Substitutions in an antibody Fv directed at a YlbF family regulator

The target was a YlbF family regulator from a Bacillota bacterium.

Target sequence: MASVDREAIQTLIKEMDHLLSLRQGFVSEYRAWRANAVERVAAATDEETAKEFERQGPRDTPINRQHRVHNYRQTLVAQIRFLNQILEENP

Starting Fv, with heavy (H:) and light (L:) chains each numbered sequentially: VH: EVQLVESGPALVKPTQTLTLTCSFSGFSLSTFDVGVSWIRQPPGKALEWLALISDGYDSDYITYSSSLKTRLTISKDTSKSQVVLTMTNMDPVDTATYYCARLLRLSAGYYYSFDLWGRGTLVTVSS VL: QPVLTQPPSASGTPGQRVTISCSGSSSKIGSLDISWYQQVPGTAPKLLIYGNNRRPSGVPDRFSGSKSATSASLAISGLQSEDEADYYCAAYELPNEYITVFGGGTKLTVL

Folding the sequences together gives this model.
């Protein structure tokens, strides 16, 4: 990985923490945020790292709204852990 | 002070339904990053996870041990700061100390752990 | 549903380093979050290690954790008499349903 834009990664993590704190509007806010998240990771790192970021989280198909919200939250958790590892590896 | 305290009967007869209450203080179950589990331990034996309840956004998110799920019901009452476990058709093999424990996801590390345990309550199932 | 296997017992003398293993029934333990709990007889379990190798505040640095693709280990250096306890590994399977599995436990005796 050539160079890492740590500030961009830290900004992404803060936005994702905010999404996890939402008490209403979570699905719409998450979908809006997600629309360019992979592109932002690629710009901050590289295309291979962005693909691995996109692969984080549950792979099963949700069967109802509760299952979908759960999977979105778990995707955010896994992706935050992934980005924190990048920060730890690139001080 | 952050704590959990288990309460319920010390003695249950076979076939009866056990109801256990976990009263907690110093934290809330209304956020994504906190859950409460029940875990039991028969005398001299290993810990066994039973159930988890956490915030599911629209409704409670609940999971059960696959081997016991037909016998278990977990619920919470946030106004009373309580989690309740019900276990049907008790048998002498269910004699154990029952713990409630907080499952915490730390935002900085996003690692799940049972960081806080109640002292446990012994339930004996005997005729 | 993974099964976590621990040796039923371990022992050491004061000052020694002791290692307790935790292995999965499948080769997939590497993708799980492993935590370790200490249980002094007659008391509730206490969190010792989380996130495979992280120590909560108040746990001495002579306790350390590690994980490979197939197993996890708890190491206790500078063994002390108060370390005599039961030790449990536990796995939390992300992204599945918050299911926790405990190992069978290891009784550590300090000679």
């Amino acid at each position: 990985m050539a160079s890492v834009d740590r500030e961009a990664i830290q900004t992404l993590i803060k936005e994702m923490d905010h999404l996890l704190s939402l008490r209403q509007g979570f699905v719409s806010e998450y979908r809006a945020w997600r629309a360019n998240a992979v592109e932002r990771v690629a710009a901050a790192t590289d295309e291979e790292t962005a693909k691995e970021f996109e692969r984080q989280g549950p792979r099963d198909t949700p069967i109802n709204r509760q299952h979908r919200v759960h999977n979105y939250r778990q995707t955010l958790v896994a992706q935050i852990r992934f980005l924190n590892q990048i920060l730890e590896e690139n001080p | 002070e952050v704590q959990l305290v288990e309460s319920g009967p010390a003695l249950v007869k076979p076939t009866q339904t056990l109801t256990l209450t976990c009263s907690f203080s110093g934290f809330s179950l209304s956020t994504f990053d906190v859950g409460v589990s029940w875990i039991r331990q028969p005398p001299g034996k290993a810990l066994e996870w039973l159930a988890l309840i956490s915030d599911g956004y629209d409704s409670d998110y609940i999971t059960y041990s696959s081997s016991l799920k037909t016998r278990l019901t977990i619920s919470k009452d946030t106004s009373k700061s309580q989690v309740v476990l019900t276990m049907t058709n008790m048998d002498p093999v269910d004699t154990a100390t029952y713990y409630c424990a907080r499952l915490l996801r730390l935002s900085a590390g996003y690692y799940y752990s049972f960081d806080l345990w109640g002292r446990g309550t012994l339930v004996t199932v005997s005729s | 549903q993974p099964v976590l296997t621990q040796p039923p017992s371990a022992s050491g003398t004061p000052g020694q380093r002791v290692t307790i293993s935790c292995s999965g029934s499948s080769s997939k333990i590497g993708s799980l979050d492993i935590s370790w709990y200490q249980q002094v007889p007659g008391t509730a379990p206490k969190l010792l290690i989380y996130g495979n190798n992280r120590r909560p505040s108040g746990v001495p640095d002579r306790f350390s954790g590690s994980k490979s693709a197939t197993s996890a280990s708890l190491a206790i250096s500078g063994l002390q008499s108060e370390d005599e306890a039961d030790y449990y590994c536990a796995a939390y399977e992300l992204p599945n349903e918050y299911i926790t599995v405990f190992g069978g436990g290891t009784k550590l005796t300090v000679l």

All structures and effects on binding described here were computed rather than measured.

With H:Tyr57Asp, the first design was predicted to bind far less avidly than the starting Fv, which served as the template. In CDR-H2, H:Tyr57 had packed against target residues Arg23, Gln24, Phe26, Val69 and Arg73 (target residues carry no prefix) and hydrogen-bonded to the backbone from Gln24 to Phe26. The variant could not be placed reliably on the target. Aspartate might seem suited to the nearby arginines, but it probably lacked the reach and surface of the ring.

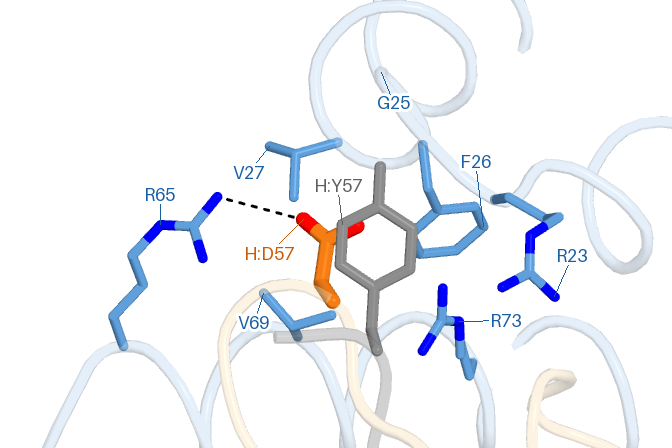
H:Tyr57Asp near Arg23, Phe26 and Arg73, with the old side chain gray, the new one orange and target residues blue. Only one of the repeated predictions is pictured each time, with dashes for its possible hydrogen bonds; the discussion ignores those that don't recur across predictions.

When introduced into the same template, H:Tyr57Trp greatly impaired predicted binding. Again no dependable complex emerged. Tryptophan is aromatic, but it is bulkier and holds its hydrogen-bond donor elsewhere, so it probably could not reproduce the tyrosine's fit.

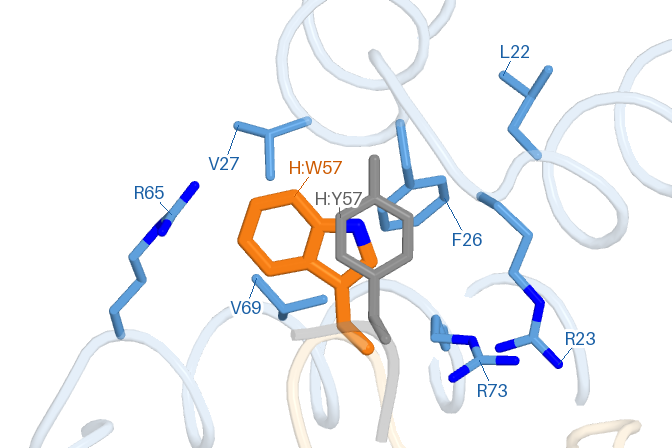
H:Tyr57Trp beside Arg23, Phe26, Val69 and Arg73.

If H:Asp55Pro were made, binding would probably be severely compromised. This CDR-H2 aspartate had formed salt bridges with Arg23 and Arg73, and its backbone had hydrogen-bonded to Arg73. The variant's placement was uncertain. Proline removes the charge and restricts the backbone, and either change could have been responsible.

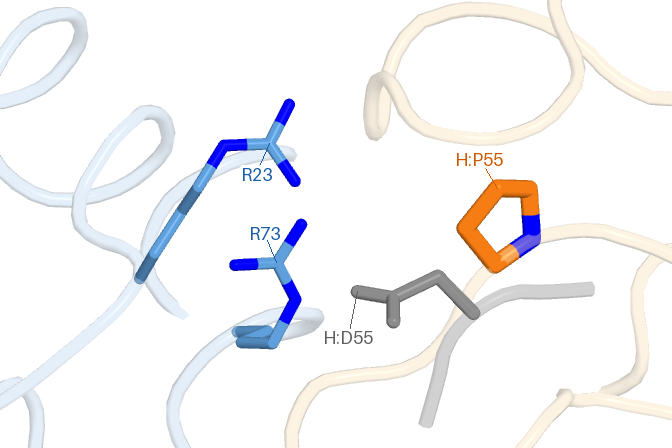
H:Asp55Pro with Arg23 and Arg73.

Under L:Leu94Tyr, modelled binding was better. The leucine, in CDR-L3, had rested on Val77 and Arg81 of a target helix. Tyrosine kept those contacts, extended the packing to Ala78 and hydrogen-bonded to that residue's backbone. A longer side chain with a polar tip apparently made fuller use of the helix surface. This design became the template.

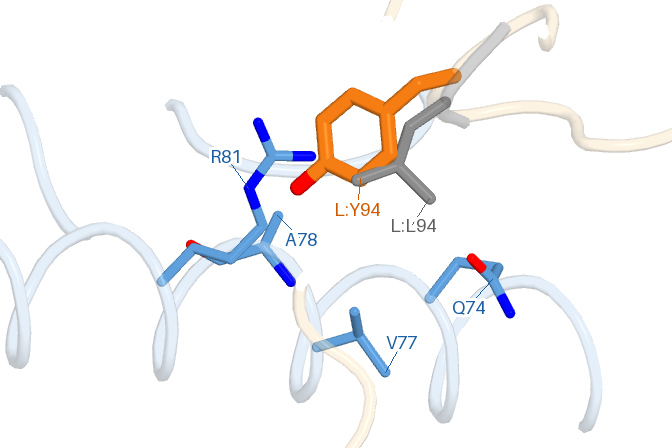
L:Leu94Tyr alongside Gln74, Val77, Ala78 and Arg81.

With H:Ser30Leu, the binder was expected to bind much as before. The CDR-H1 serine had only grazed Arg23, and the leucine variant made a backbone hydrogen bond to it. The larger side chain found no steady packing of its own, which may explain the indifference. The substitution was not kept.

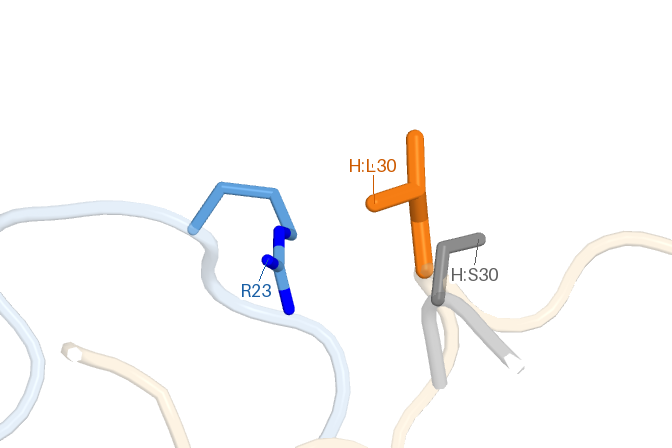
H:Ser30Leu next to Arg23.

Once in the template, H:Tyr57Lys sharply weakened predicted binding. No trustworthy arrangement was found to replace the tyrosine's packing and hydrogen bonds. Lysine offers length without a flat ring, and its positive charge would probably be unwelcome near Arg23 and Arg73.

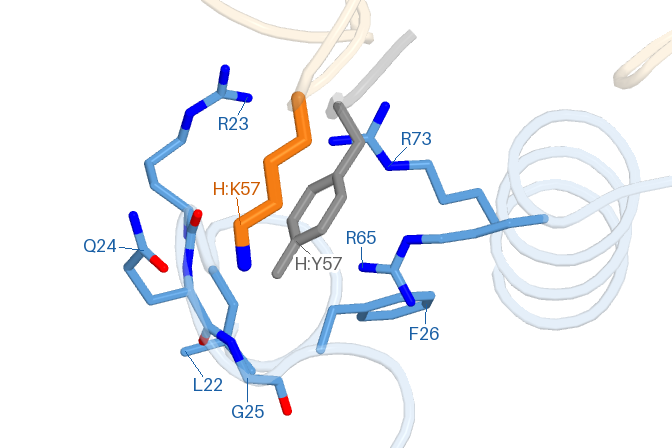
H:Tyr57Lys overlaid on the template's pose, near Arg23, Gln24, Phe26 and Arg73.

If H:Gly109Trp were made, binding would probably be improved. The CDR-H3 glycine had made no lasting contact. Tryptophan lay against Asn84, Gln85 and Glu88, further along the helix bearing Arg81, and its backbone hydrogen-bonded to Arg81. These gains apparently outweighed the loss of the H:Asp55 salt bridge to Arg23 and of H:Tyr110 packing on Arg81. The new template carried L:Leu94Tyr + H:Gly109Trp.

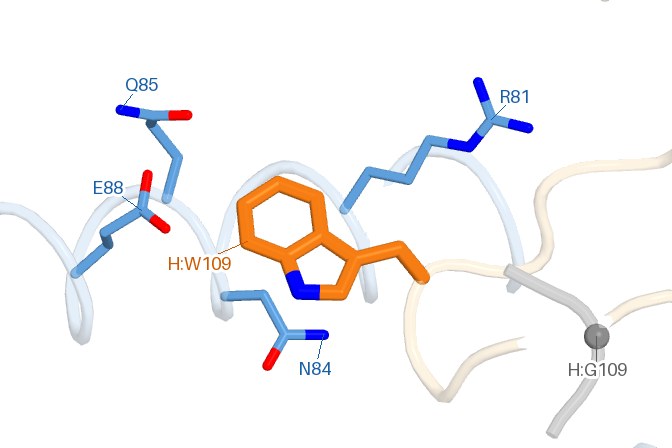
H:Gly109Trp with Arg81, Asn84, Gln85 and Glu88, the earlier binder overlaid on the new pose.

Under H:Tyr110Arg, computed binding was far worse. This CDR-H3 tyrosine had hydrogen-bonded to Asp17 and packed on Asp17, Leu20, Val77 and Ile80. Arginine formed a salt bridge with Asp17 and kept the backbone hydrogen bond to Arg81, but packed only on Val77. New contacts from H:Tyr112 and L:Tyr94 to Gln74 did not compensate. Covering the hydrophobic patch seemed to matter more than pairing with the charge at its edge.

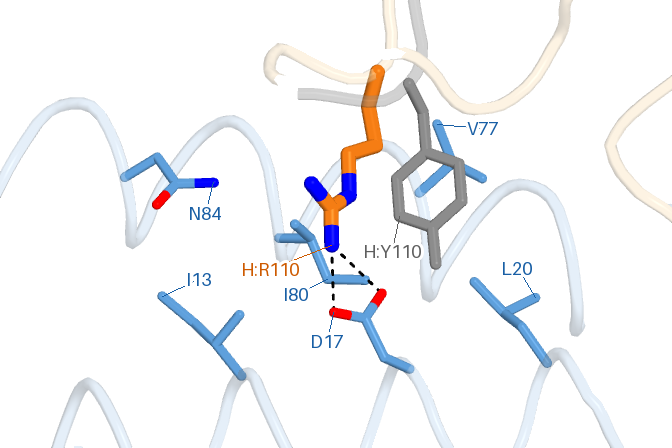
H:Tyr110Arg among Asp17, Leu20, Val77 and Ile80.

With H:Tyr110Asp, the binder was predicted to bind much less avidly, and its position on the target could not be established. Aspartate probably failed twice over, being too short and polar to cover Leu20, Val77 and Ile80 while also bringing a like charge toward Asp17.

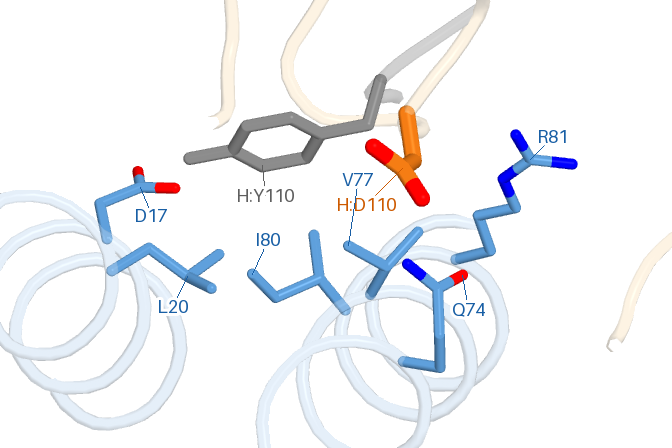
H:Tyr110Asp overlaid on the template's pose, near Asp17, Leu20, Val77 and Ile80.

When introduced into the template, H:Trp109Ser had little effect on predicted binding. Serine gave up the tryptophan's packing but kept the backbone hydrogen bond to Arg81 and added a hydrogen bond to Asn84. Elsewhere, H:Asp55 regained Arg23, H:Tyr61 bonded to His70, and L:Tyr94 bonded to the Gln74 backbone. A large ring was therefore not essential here, perhaps because polar contacts could stand in for it. The template kept tryptophan.

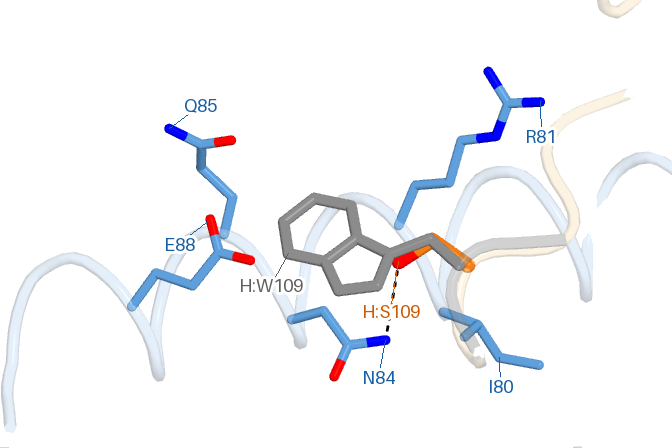
H:Trp109Ser near Arg81, Asn84, Gln85 and Glu88.

If H:Trp109Thr were made, binding would probably be compromised. Threonine merely brushed Arg81, Asn84 and Glu88, with neither the tryptophan's packing nor the serine's hydrogen bonds, although H:Asp55 recovered Arg23 and H:Tyr110 packed on Arg81 again. Its branched side chain may have disfavored the backbone bond to Arg81, which tryptophan and serine both made and glycine also lacked. It was not carried forward.

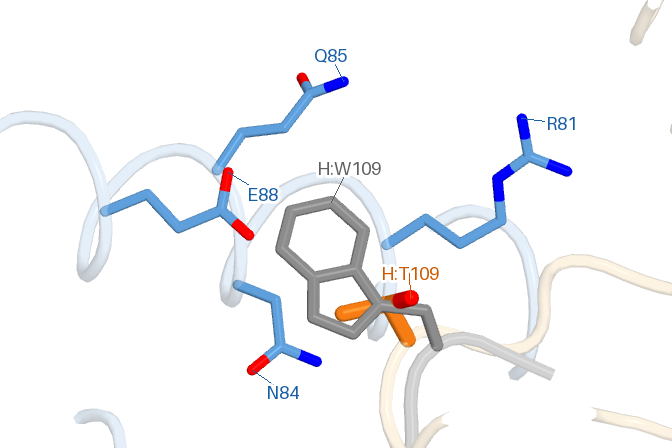
H:Trp109Thr beside Arg81, Asn84 and Glu88.

Under H:Tyr57Trp, now in the template bearing L:Leu94Tyr + H:Gly109Trp, predicted binding was again far worse. This time the contacts could be read. Tryptophan packed on Arg23, Val69 and Arg73 but lost Gln24, Phe26 and the hydrogen bonds to the target backbone. A bond gained between H:Tyr112 and Gln74 did not make up the difference, suggesting that aromatic bulk could not replace a precise fit.

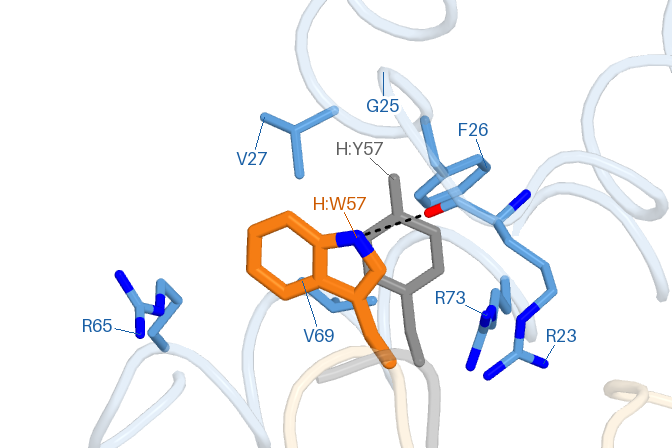
H:Tyr57Trp with Arg23, Gly25, Phe26, Val69 and Arg73.

With H:Tyr110Val, the binder was expected to bind far less avidly, and no convincing complex was obtained. Valine is hydrophobic, but it was probably too short to span Leu20, Val77 and Ile80, and its side chain cannot hydrogen-bond to Asp17.

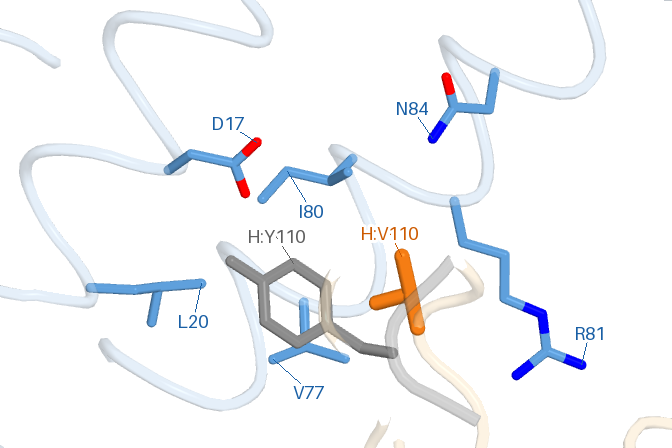
H:Tyr110Val near Asp17, Leu20, Val77 and Ile80.

Placed in the template, H:Tyr57Phe severely impaired modelled binding. Phenylalanine differs from tyrosine only by the hydroxyl, yet the hydrogen bonds to the target backbone vanished and packing shrank to Val69 alone. The hydroxyl thus appeared to hold the ring in place, consistent with the poor showing of the other replacements here.

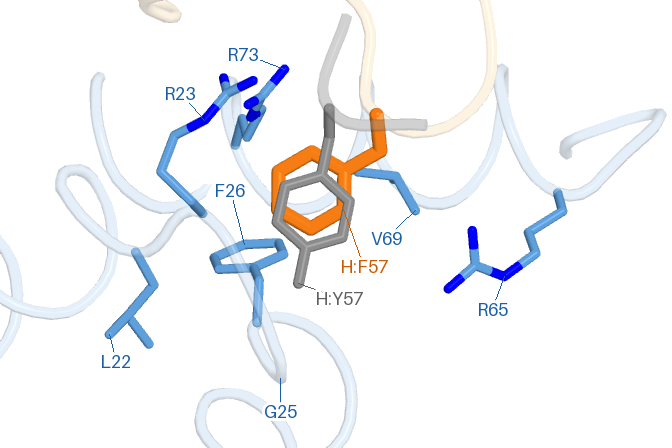
H:Tyr57Phe beside Arg23, Gly25, Phe26, Val69 and Arg73.

If H:Tyr110Lys were made, binding would probably be greatly compromised. Like arginine, lysine formed a salt bridge with Asp17 but retained little packing, here only on Ile80. The backbone bond to Arg81 also disappeared. Once more, a charge pair seemed a poor exchange for a ring lying across the hydrophobic patch.

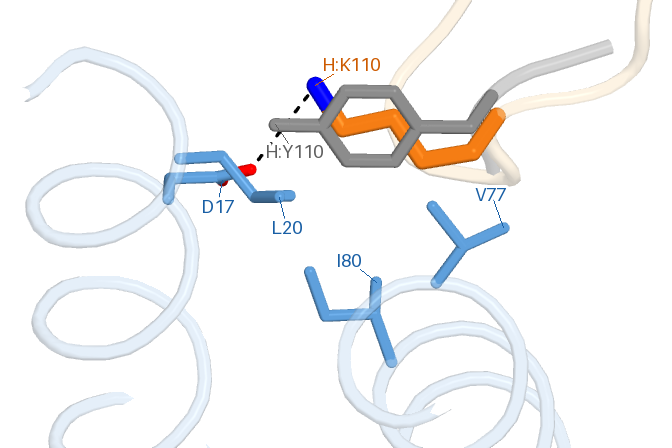
H:Tyr110Lys with Asp17, Leu20, Val77 and Ile80.

Under L:Pro95Ile, predicted binding was better. Both residues packed from CDR-L3 onto Pro58 in a target loop, so the direct contact did not explain the gain. The neighboring L:Tyr94 acquired a backbone hydrogen bond to Gln74, and H:Asp55 regained its salt bridge with Arg23. Removing proline may have let CDR-L3 settle more favorably. This design became the template.

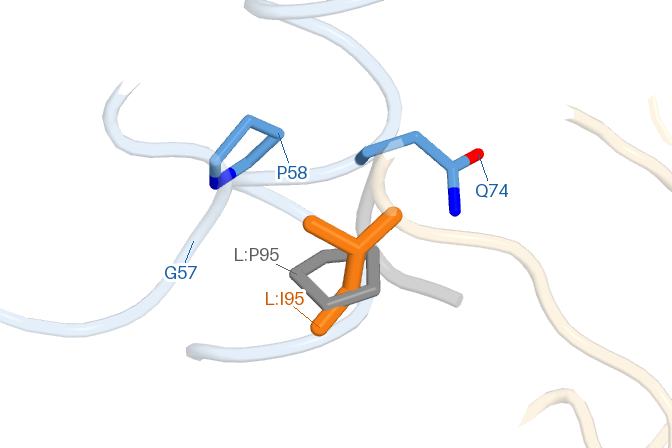
L:Pro95Ile near Gly57, Pro58 and Gln74.

With L:Tyr98Arg, the binder was predicted to bind more avidly. The CDR-L3 tyrosine had packed on His70 and Gln74 and hydrogen-bonded to Gln74, whereas arginine packed only on His70. H:Trp109 also lost packing on Arg81, and L:Arg54 lost its salt bridge with Glu88. These contacts did not account for the improvement, but the substitution was kept.

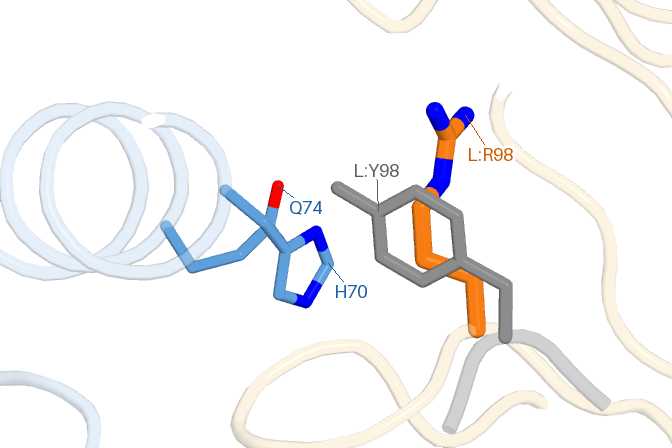
L:Tyr98Arg beside His70 and Gln74.

The best design overall carried H:Gly109Trp + L:Leu94Tyr + L:Pro95Ile + L:Tyr98Arg. It was predicted to bind far better than the starting Fv, with a confidently modelled interface.

Its sequence: VH: EVQLVESGPALVKPTQTLTLTCSFSGFSLSTFDVGVSWIRQPPGKALEWLALISDGYDSDYITYSSSLKTRLTISKDTSKSQVVLTMTNMDPVDTATYYCARLLRLSAWYYYSFDLWGRGTLVTVSS VL: QPVLTQPPSASGTPGQRVTISCSGSSSKIGSLDISWYQQVPGTAPKLLIYGNNRRPSGVPDRFSGSKSATSASLAISGLQSEDEADYYCAAYEYINERITVFGGGTKLTVL

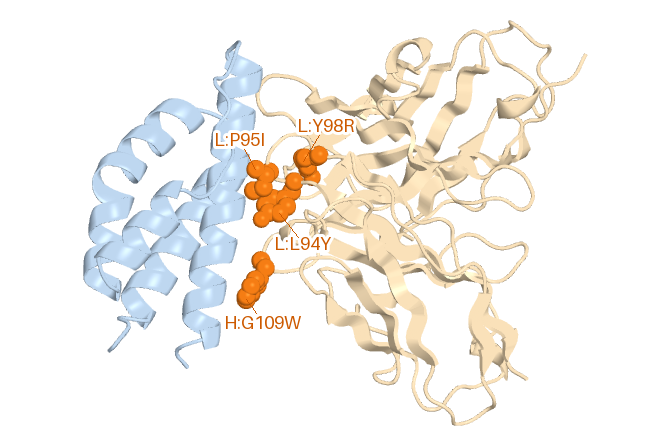
The final complex, with the target pale blue, the binder pale orange and side chains that differ from the start as orange spheres.

Above all, the predictions favored keeping tyrosine at H:57 and H:110, where a ring and a hydroxyl worked together. H:Tyr57 packed among Arg23, Phe26, Val69 and Arg73 while bonding to the target backbone, and H:Tyr110 covered Leu20, Val77 and Ile80 while bonding to Asp17. They also favored aspartate at H:55, facing Arg23 and Arg73, although only proline was compared with it. H:Phe32 on the hydrophobic patch and the salt bridges from H:Asp58 to Arg65 and L:Asp33 to Arg81 persisted, but were never varied.

Predicted gains came from around this core: tyrosine at L:94 along Val77, Ala78 and Arg81; tryptophan, or about equally serine, at H:109 beside Arg81 and Asn84; isoleucine at L:95 against Pro58; and, for unclear reasons, arginine at L:98 against His70. The predictions argued against proline at H:55, glycine or threonine at H:109, other aromatics at H:57, and short or charged replacements for either core tyrosine, even those that formed a salt bridge.